The binder covers a surface of the Halomonadaceae UPF0225 protein A6R74_05060 that is made mostly of β-strands and their neighboring loops.

Target sequence: MTPTMDQRCPCGSQLTLDKCCGRYHHGEPAPTPEALMRSRYAAFVLGLNDYLLATWHPTTRPVELAPDPETEWKSLSIVGAKPPLDNTGYVHFNACFYGRGRAQKGWHVLAEVSRFVKEQQRWWYIDGTPTLTRLKPRRNDPCLCGSGRKLKVCCGE

The starting design is a 79-residue minibinder: NWFYHLLAHFTLYEPLSLKDTALAVYEEGKKNPDYRAEIKKESKDILVVYLYDKKSPIVHIARYDAKTETIKASSEILQ

Backbone model:
């Protein structure tokens, strides 16, 4: 059937969601820290807060997650993900977003080295060391969504 | 981890400017009895907030850099 052909996974893998992170959202355990990290990013984009909480290690899990309709996630880039050691893994990523709120307006990059642990035969997100940077791209710069087009004719800010 | 949740709160969920995020982390750290909060101007462009955990040798650090418009969070074990 063709109904799944038109939705690419938000994680940027070039696969359709149902053949990528959607499998993990529907119950398959992510096999690696990178796969889990990608699936959690897609969950942030799709608003799947129950999935985010369910994959968060209980010792670090927040009490709740609120929706944030004014944050537009634009791209994910995996900078590095070494093979896990002693059931602990790390993933270094950059995620770009555009804020539409008055206080958070504009482009930002979230860079984080996220820590994961394998317990009970599945990977859990623990925490990370984030860096958040506000960006001021020029109109003729390449768009931060990764399209290769100039900002002014792509995401337009 | 309360520190990282707090940082995410002021940068993503109730966003402030990055400088005001560092100041808010400091103020919330002062209110939390499990921590001793310090704030330090390391240079004209660098503001650093330290939250010392009273029950362990851990310090949480939020570093704001005005020149790069960046806030960075880390945690270290004090020796």
């Amino acid at each position: 059937m063709t109904p799944t052909m038109d939705q690419r996974c938000p994680c940027g893998s070039q696969l359709t969601l149902d053949k990528c992170c959607g499998r993990y959202h529907h119950g398959e355990p992510a096999p690696t820290p990178e796969a889990l990290m990608r699936s959690r990013y897609a969950a942030f984009v799709l608003g799947l807060n129950d999935y985010l909480l369910a994959t968060w290690h209980p010792t670090t899990r927040p009490v709740e997650l609120a929706p944030d309709p004014e944050t537009e996630w634009k791209s994910l880039s995996i900078v590095g993900a070494k093979p896990p050691l002693d059931n602990t893994g790390y993933v270094h990523f950059n995620a770009c977003f555009y804020g539409r709120g008055r206080a958070q307006k504009g482009w930002h990059v979230l860079a984080e080295v996220s820590r994961f642990v394998k317990e009970q035969q599945r990977w859990w997100y623990i925490d990370g060391t984030p860096t958040l940077t506000r960006l001021k791209p020029r109109r003729n710069d390449p768009c931060l969504c990764g399209s290769g087009r100039k900002l002014k004719v792509c995401c337009g800010e | 981890n309360w520190f990282y949740h707090l940082l995410a709160h002021f940068t993503l969920y109730e966003p402030l400017s990055l400088k005001d995020t560092a100041l808010a982390v400091y103020e919330e750290g002062k209110k939390n009895p499990d921590y001793r909060a310090e704030i330090k101007k390391e240079s004209k462009d660098i503001l650093v907030v330290y939250l010392y955990d009273k029950k362990s040798p851990i310090v949480h650090i939020a570093r704001y850099d005005a020149k790069t418009e960046t806030i960075k969070a880390s945690s270290e074990i004090l020796q």

All structures and effects on binding described here are computed predictions, not measurements. Each variant is built on and compared with the parent, the best design up to that point.

## Variant 1: position 69

The first substitution is E to D at position 69, in the binder's fourth strand. The starting design cannot be placed reliably on the target, so E69 has no assignable contacts. The variant is predicted to bind worse. Its placement is also uncertain, leaving the result unexplained, and the starting design remains the parent.

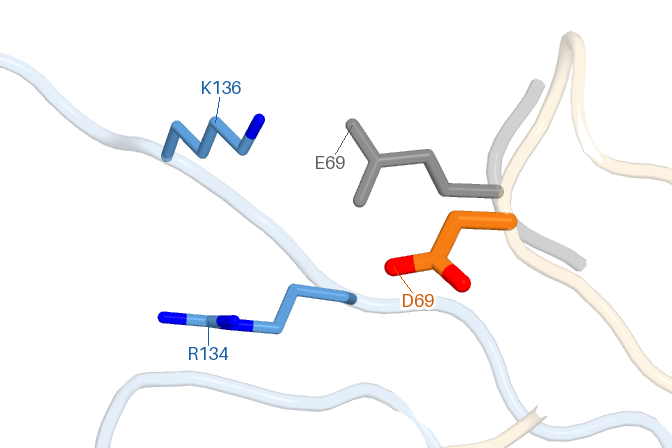
E to D at position 69, with the old side chain gray, the new one orange, and target R134 and K136 blue. These views use one predicted model apiece and draw its polar contacts as dashes; the text follows the consensus of the predictions, so the two can differ.

## Variant 2: positions 8 and 11

The binder's first helix, still without defined contacts, takes A to R at position 8 and T to I at position 11. The calculation strongly favors the pair, and both are carried forward.

The binder now has a well-defined pose. Its R8 forms a salt bridge with target E112 and hydrogen bonds to Y125 and the G128 backbone, while its I11 rests against target P130 and L132. A charged anchor beside a nonpolar contact plausibly holds the helix in place, though neither substitution can be credited alone.

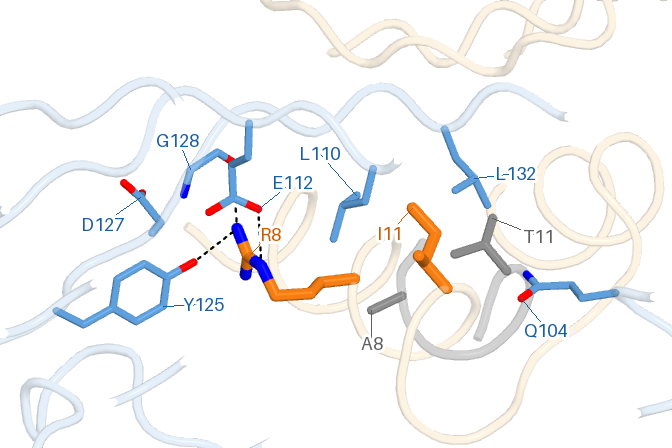
A to R at position 8 and T to I at position 11, with target E112, Y125, G128 and L132.

## Variant 3: position 7

L to V at position 7 shortens a first-helix side chain that lies against target P130. This is expected to enhance affinity greatly, and the variant becomes the parent.

V7 only grazes the proline. Elsewhere, binder L12 gains contact with target L110, and binder I71 loses its packing against target L132. The smaller residue may let the helix settle more comfortably, although these shifts hardly explain so large a gain.

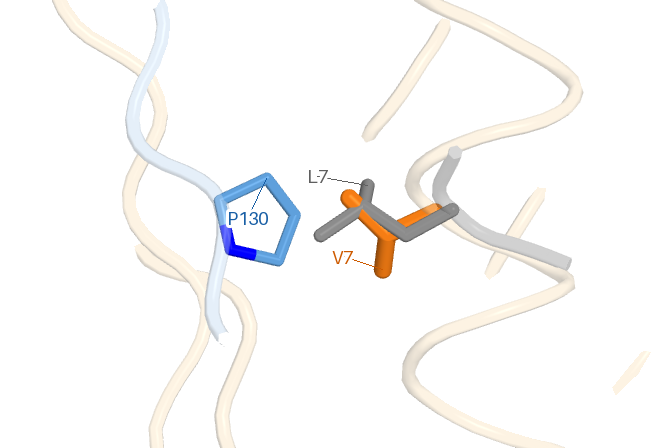
L to V at position 7, beside target P130.

## Variant 4: position 71

In the fourth strand, I to A at position 71 trims a residue that shares a backbone hydrogen bond with target L132. The variant underperforms badly in silico, so I71 stays.

The backbone bond survives, but binder E69 loses a salt bridge to target R134, and binder L12 and Y13 lose contacts too. Isoleucine suits β-strands better than alanine and may keep this one aligned.

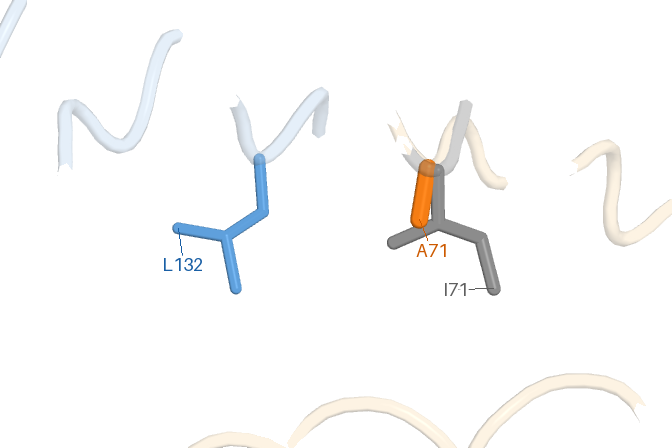
I to A at position 71, beside target L132.

## Variant 5: position 18

L to Y at position 18 replaces a second-helix residue touching target L132. The variant is predicted to bind better and becomes the parent.

Y18 lies against target H108, L132, T133 and R134, hydrogen bonding to H108 and the backbones of T133 and R134. A broad ring with a polar tip appears to suit this partly polar site, outweighing some lost contacts at binder L12 and Y13.

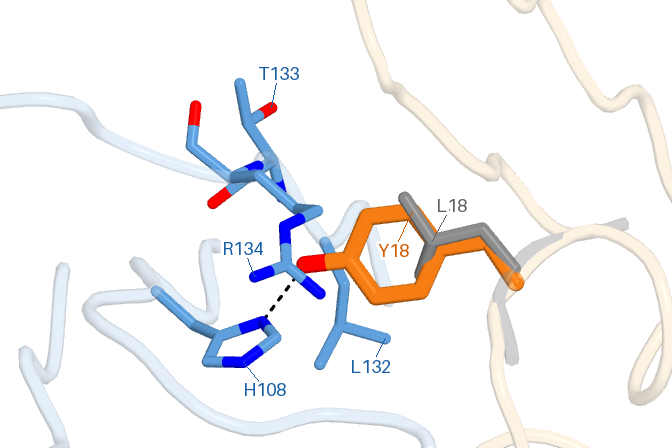
L to Y at position 18, among target H108, L132, T133 and R134.

## Variant 6: position 73

A to M at position 73 enlarges a fourth-strand residue that meets target P130 through packing and a backbone hydrogen bond. It is expected to hurt considerably and is dropped.

Methionine keeps both interactions, but binder N1 and Y4 lose contact with target D127. The added bulk may displace the start of the first helix.

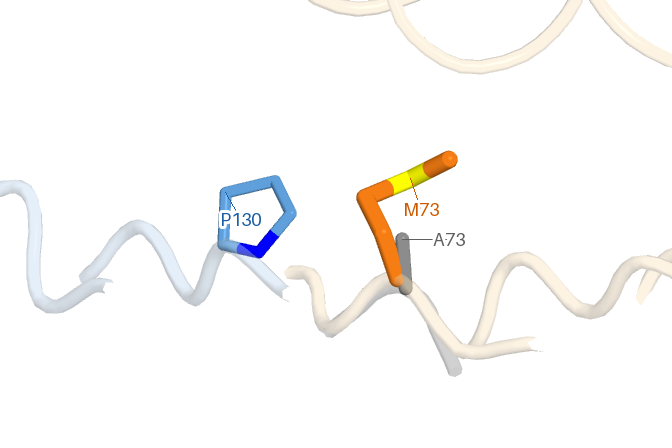
A to M at position 73, beside target P130.

## Variant 7: positions 71 and 73

Here I to L at position 71 accompanies A to P at position 73. In the current parent, these residues have packing and backbone bonds with target L132 and P130, respectively. The calculation strongly disfavors the combination.

L71 keeps only the bond and P73 only the packing. Proline has no amide hydrogen to donate, which probably disrupts strand pairing, though the leucine may share the blame.

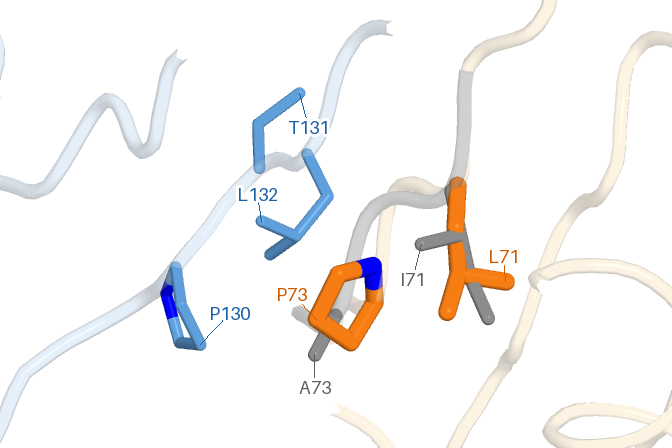
I to L at position 71 and A to P at position 73, along target P130, T131 and L132.

## Variant 8: positions 5 and 69

This variant combines H to Q at position 5 with E to P at position 69. H5, in the first helix, touches target P62, while E69 pairs with target R134 and forms a salt bridge to K136. The changes are expected to reduce affinity.

Q5 trades its packing for a hydrogen bond to the target's T60 backbone. P69 retains the R134 contacts but cannot form a salt bridge. Either loss could matter.

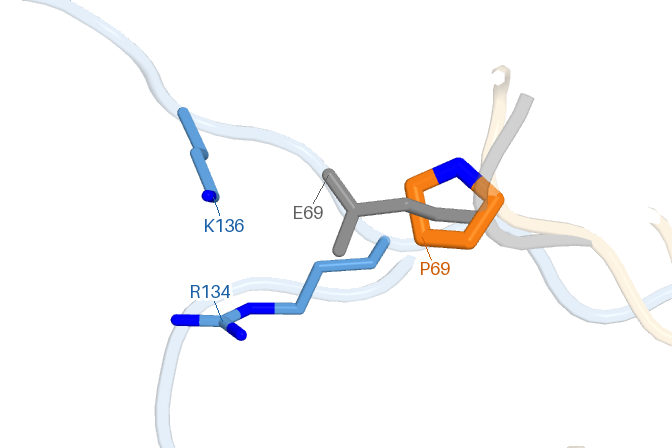
E to P at position 69, near target R134 and K136.

## Variant 9: positions 13 and 17

Next come Y to W at position 13 and S to E at position 17. The first helix's Y13 covers target A66, P67 and D68, and loop residue S17 brushes target A103. The parent outperforms this variant in silico.

W13 exchanges target D68 for L65, and E17 sits more fully against A103. Binder N1, Y4 and R8 lose contacts, suggesting an unhelpful shift of the helix.

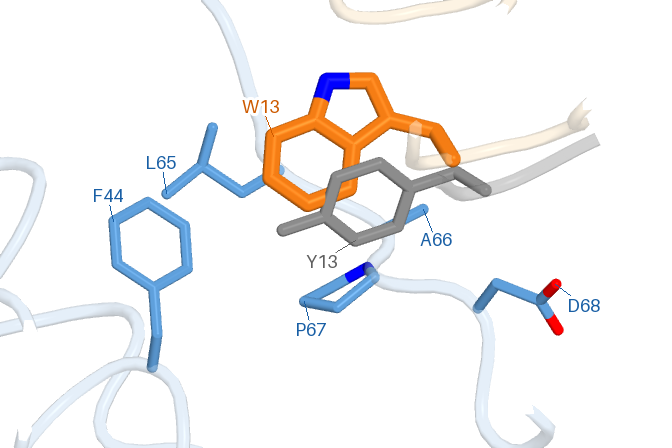
Y to W at position 13, with target F44, L65, A66, P67 and D68.

## Variant 10: positions 18 and 70

Y to L at position 18 is paired with T to I at position 70. Y18 hydrogen bonds to target H108, T133 and R134, and binder T70 to target T133. Predicted binding is much worse.

L18 reaches only target L132, and I70 touches T133 without bonding. Neither side chain can form hydrogen bonds, a likely cost that fits the earlier preference for tyrosine.

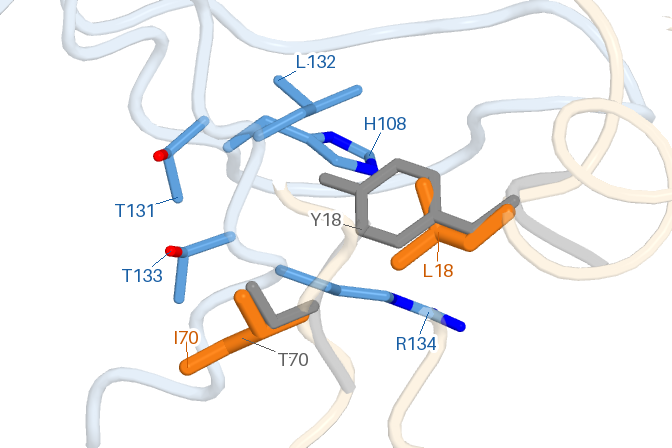
Y to L at position 18 and T to I at position 70, with target H108, L132, T133 and R134.

## Variant 11: positions 12 and 73

The substitutions are L to N at position 12 and A to M at position 73. L12, in the first helix, nestles against target W73 and F97, while binder A73 meets target P130. Together they are expected to reduce affinity sharply.

N12 leaves both aromatic rings and makes only glancing contacts, whereas M73 holds on to P130. A polar amide probably suits the aromatic patch poorly, but M73 was already costly alone, so the asparagine's share is unknown.

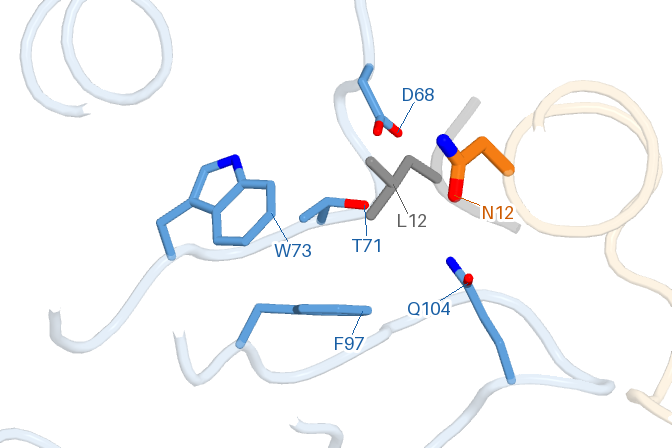
L to N at position 12, near target D68, T71, W73, F97 and Q104.

## Variant 12: positions 11 and 12

I to A at position 11 and L to K at position 12 alter neighbors that together touch target L132, W73 and F97. This variant is heavily disfavored by the calculation.

The backbone of A11 bonds to target Q104, and K12 forms a salt bridge with target D68. These polar contacts apparently cannot replace the hydrophobic packing that both positions give up.

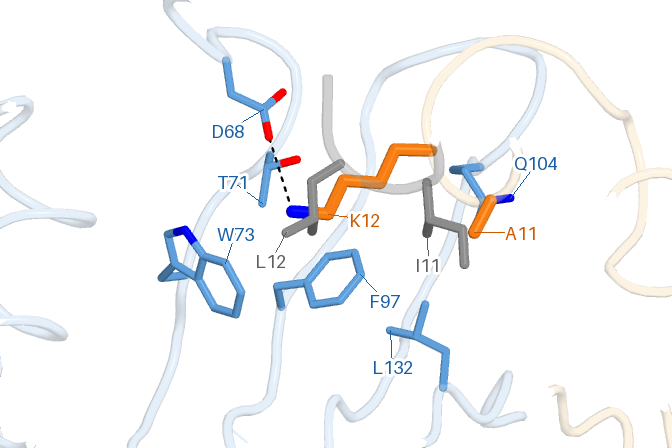
I to A at position 11 and L to K at position 12, with target D68, W73, F97, Q104 and L132.

## Variant 13: positions 11 and 18

I to L at position 11 comes with Y to E at position 18. Both parent residues touch target L132, and Y18 also covers H108, T133 and R134. The pair is predicted to bind far worse.

L11 still reaches target L132 and adds P130. E18 keeps hydrogen bonds to target H108 and R134 but packs against L132 alone. This hints that the ring itself matters, though the two effects are not separated.

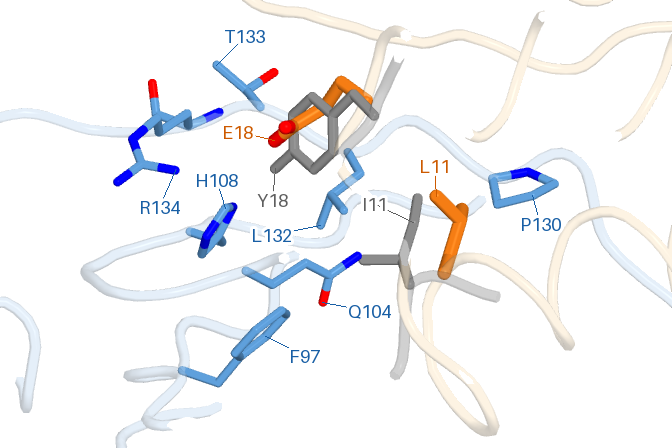
I to L at position 11 and Y to E at position 18, with target H108, P130, L132, T133 and R134.

## Variant 14: position 71

I to L at position 71 now appears alone, where isoleucine has both packing and a backbone bond with target L132. The substitution is expected to hurt.

Leucine preserves the bond but loses the packing. The two residues are isomers, so shape is the likely cause, and both this and the alanine result point toward a β-branched side chain.

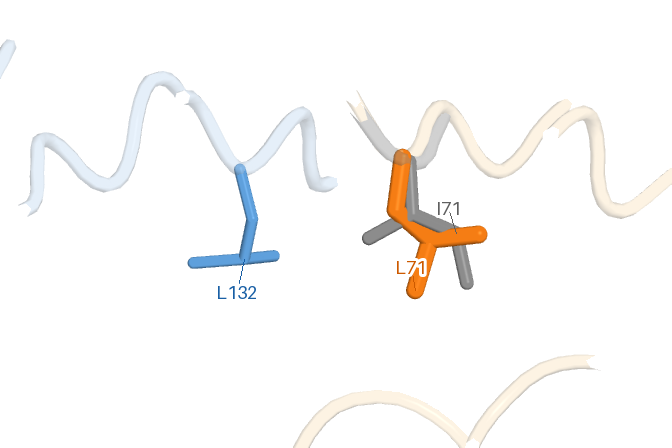
I to L at position 71, beside target L132.

## Variant 15: positions 12 and 69

L to Y at position 12 and E to K at position 69 change the residue against target W73 and F97 and the salt-bridge partner of target K136. In silico, the variant underperforms by a wide margin.

Y12 still meets both rings but loses a backbone hydrogen bond to target T71. K69 brings a positive charge close to K136. Crowding and repulsion may both contribute.

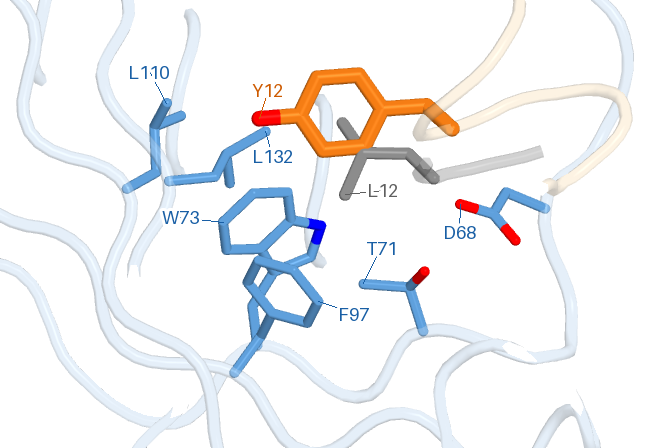
L to Y at position 12, with target T71, W73 and F97.

## Variant 16: position 5

H to E at position 5 replaces the ring resting on target P62. The calculation disfavors it.

E5 leaves P62 and only skims target W56. Glutamine also lost this contact, so histidine's flat ring may be the better partner for the proline.

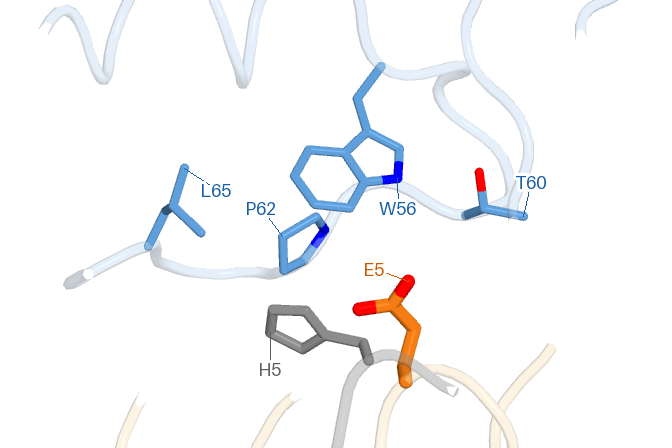
H to E at position 5, near target W56, T60, P62 and L65.

## Variant 17: position 18

Y to W at position 18 exchanges the aromatic residue lying against target H108, L132, T133 and R134. A large drop in affinity is expected.

No dependable pose emerges, so new contacts cannot be described. Tryptophan is bulkier and lacks the hydroxyl, and either difference could spoil the fit.

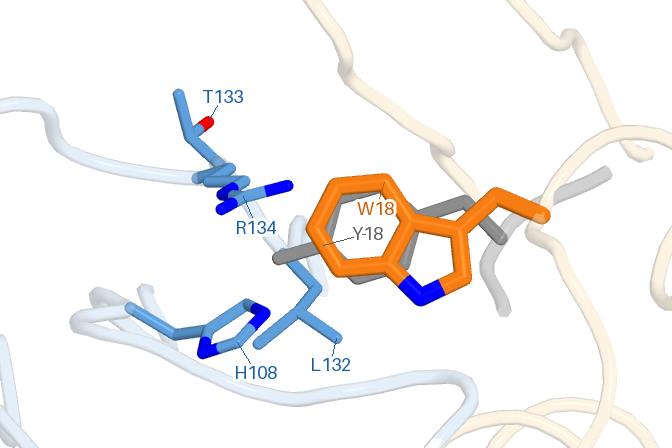
Y to W at position 18, with target H108, L132, T133 and R134.

## Variant 18: position 12

L to K at position 12, this time alone, replaces the side chain contacting target W73 and F97. The variant is predicted to bind much worse, and the parent stands.

The binder's placement becomes uncertain. The cost of burying a charge in a hydrophobic patch is a plausible reason.

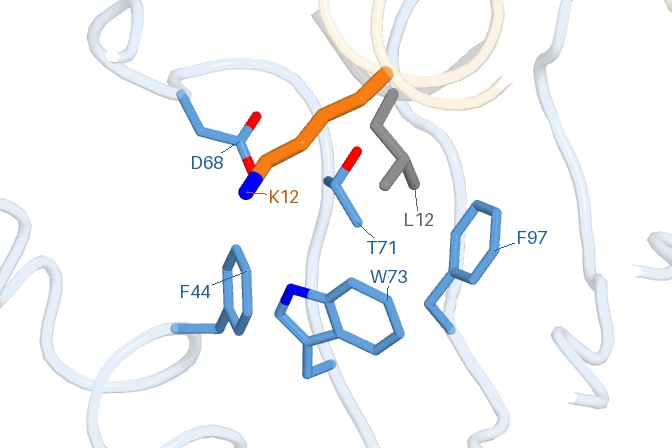
L to K at position 12, laid onto the parent's pose, with target F44, D68, T71, W73 and F97.

## What the target asks of a binder

The best design is variant 5, which carries L to V at position 7, A to R at position 8, T to I at position 11 and L to Y at position 18. It has a confidently modelled interface and is predicted to bind far better than the start.

Final sequence: NWFYHLVRHFILYEPLSYKDTALAVYEEGKKNPDYRAEIKKESKDILVVYLYDKKSPIVHIARYDAKTETIKASSEILQ

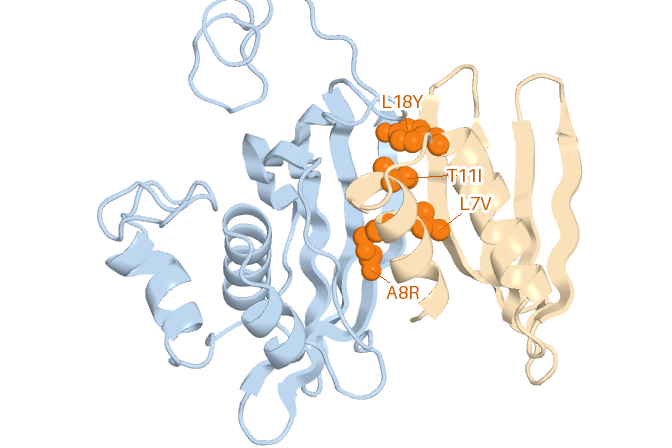
The final complex, with the target pale blue, the binder pale orange and side chains that differ from the start as orange spheres.

In the binder's helices, the predictions favor arginine at position 8 facing target E112, isoleucine at 11 against L132, leucine at 12 against W73 and F97, and tyrosine at 18 for packing and hydrogen bonds around H108. They also prefer a compact valine at 7 and histidine at 5.

In the fourth strand, they favor backbone pairing with target P130, L132 and R134, supported by a small alanine at binder position 73, a β-branched isoleucine at 71 and a glutamate at 69 within reach of target K136.

They argue against lysine at 12, a larger ring or a purely aliphatic side chain at 18, and extra bulk at 73. Less certainly, since the evidence comes from paired substitutions, they also discourage proline in the pairing strand and positive charge at 69.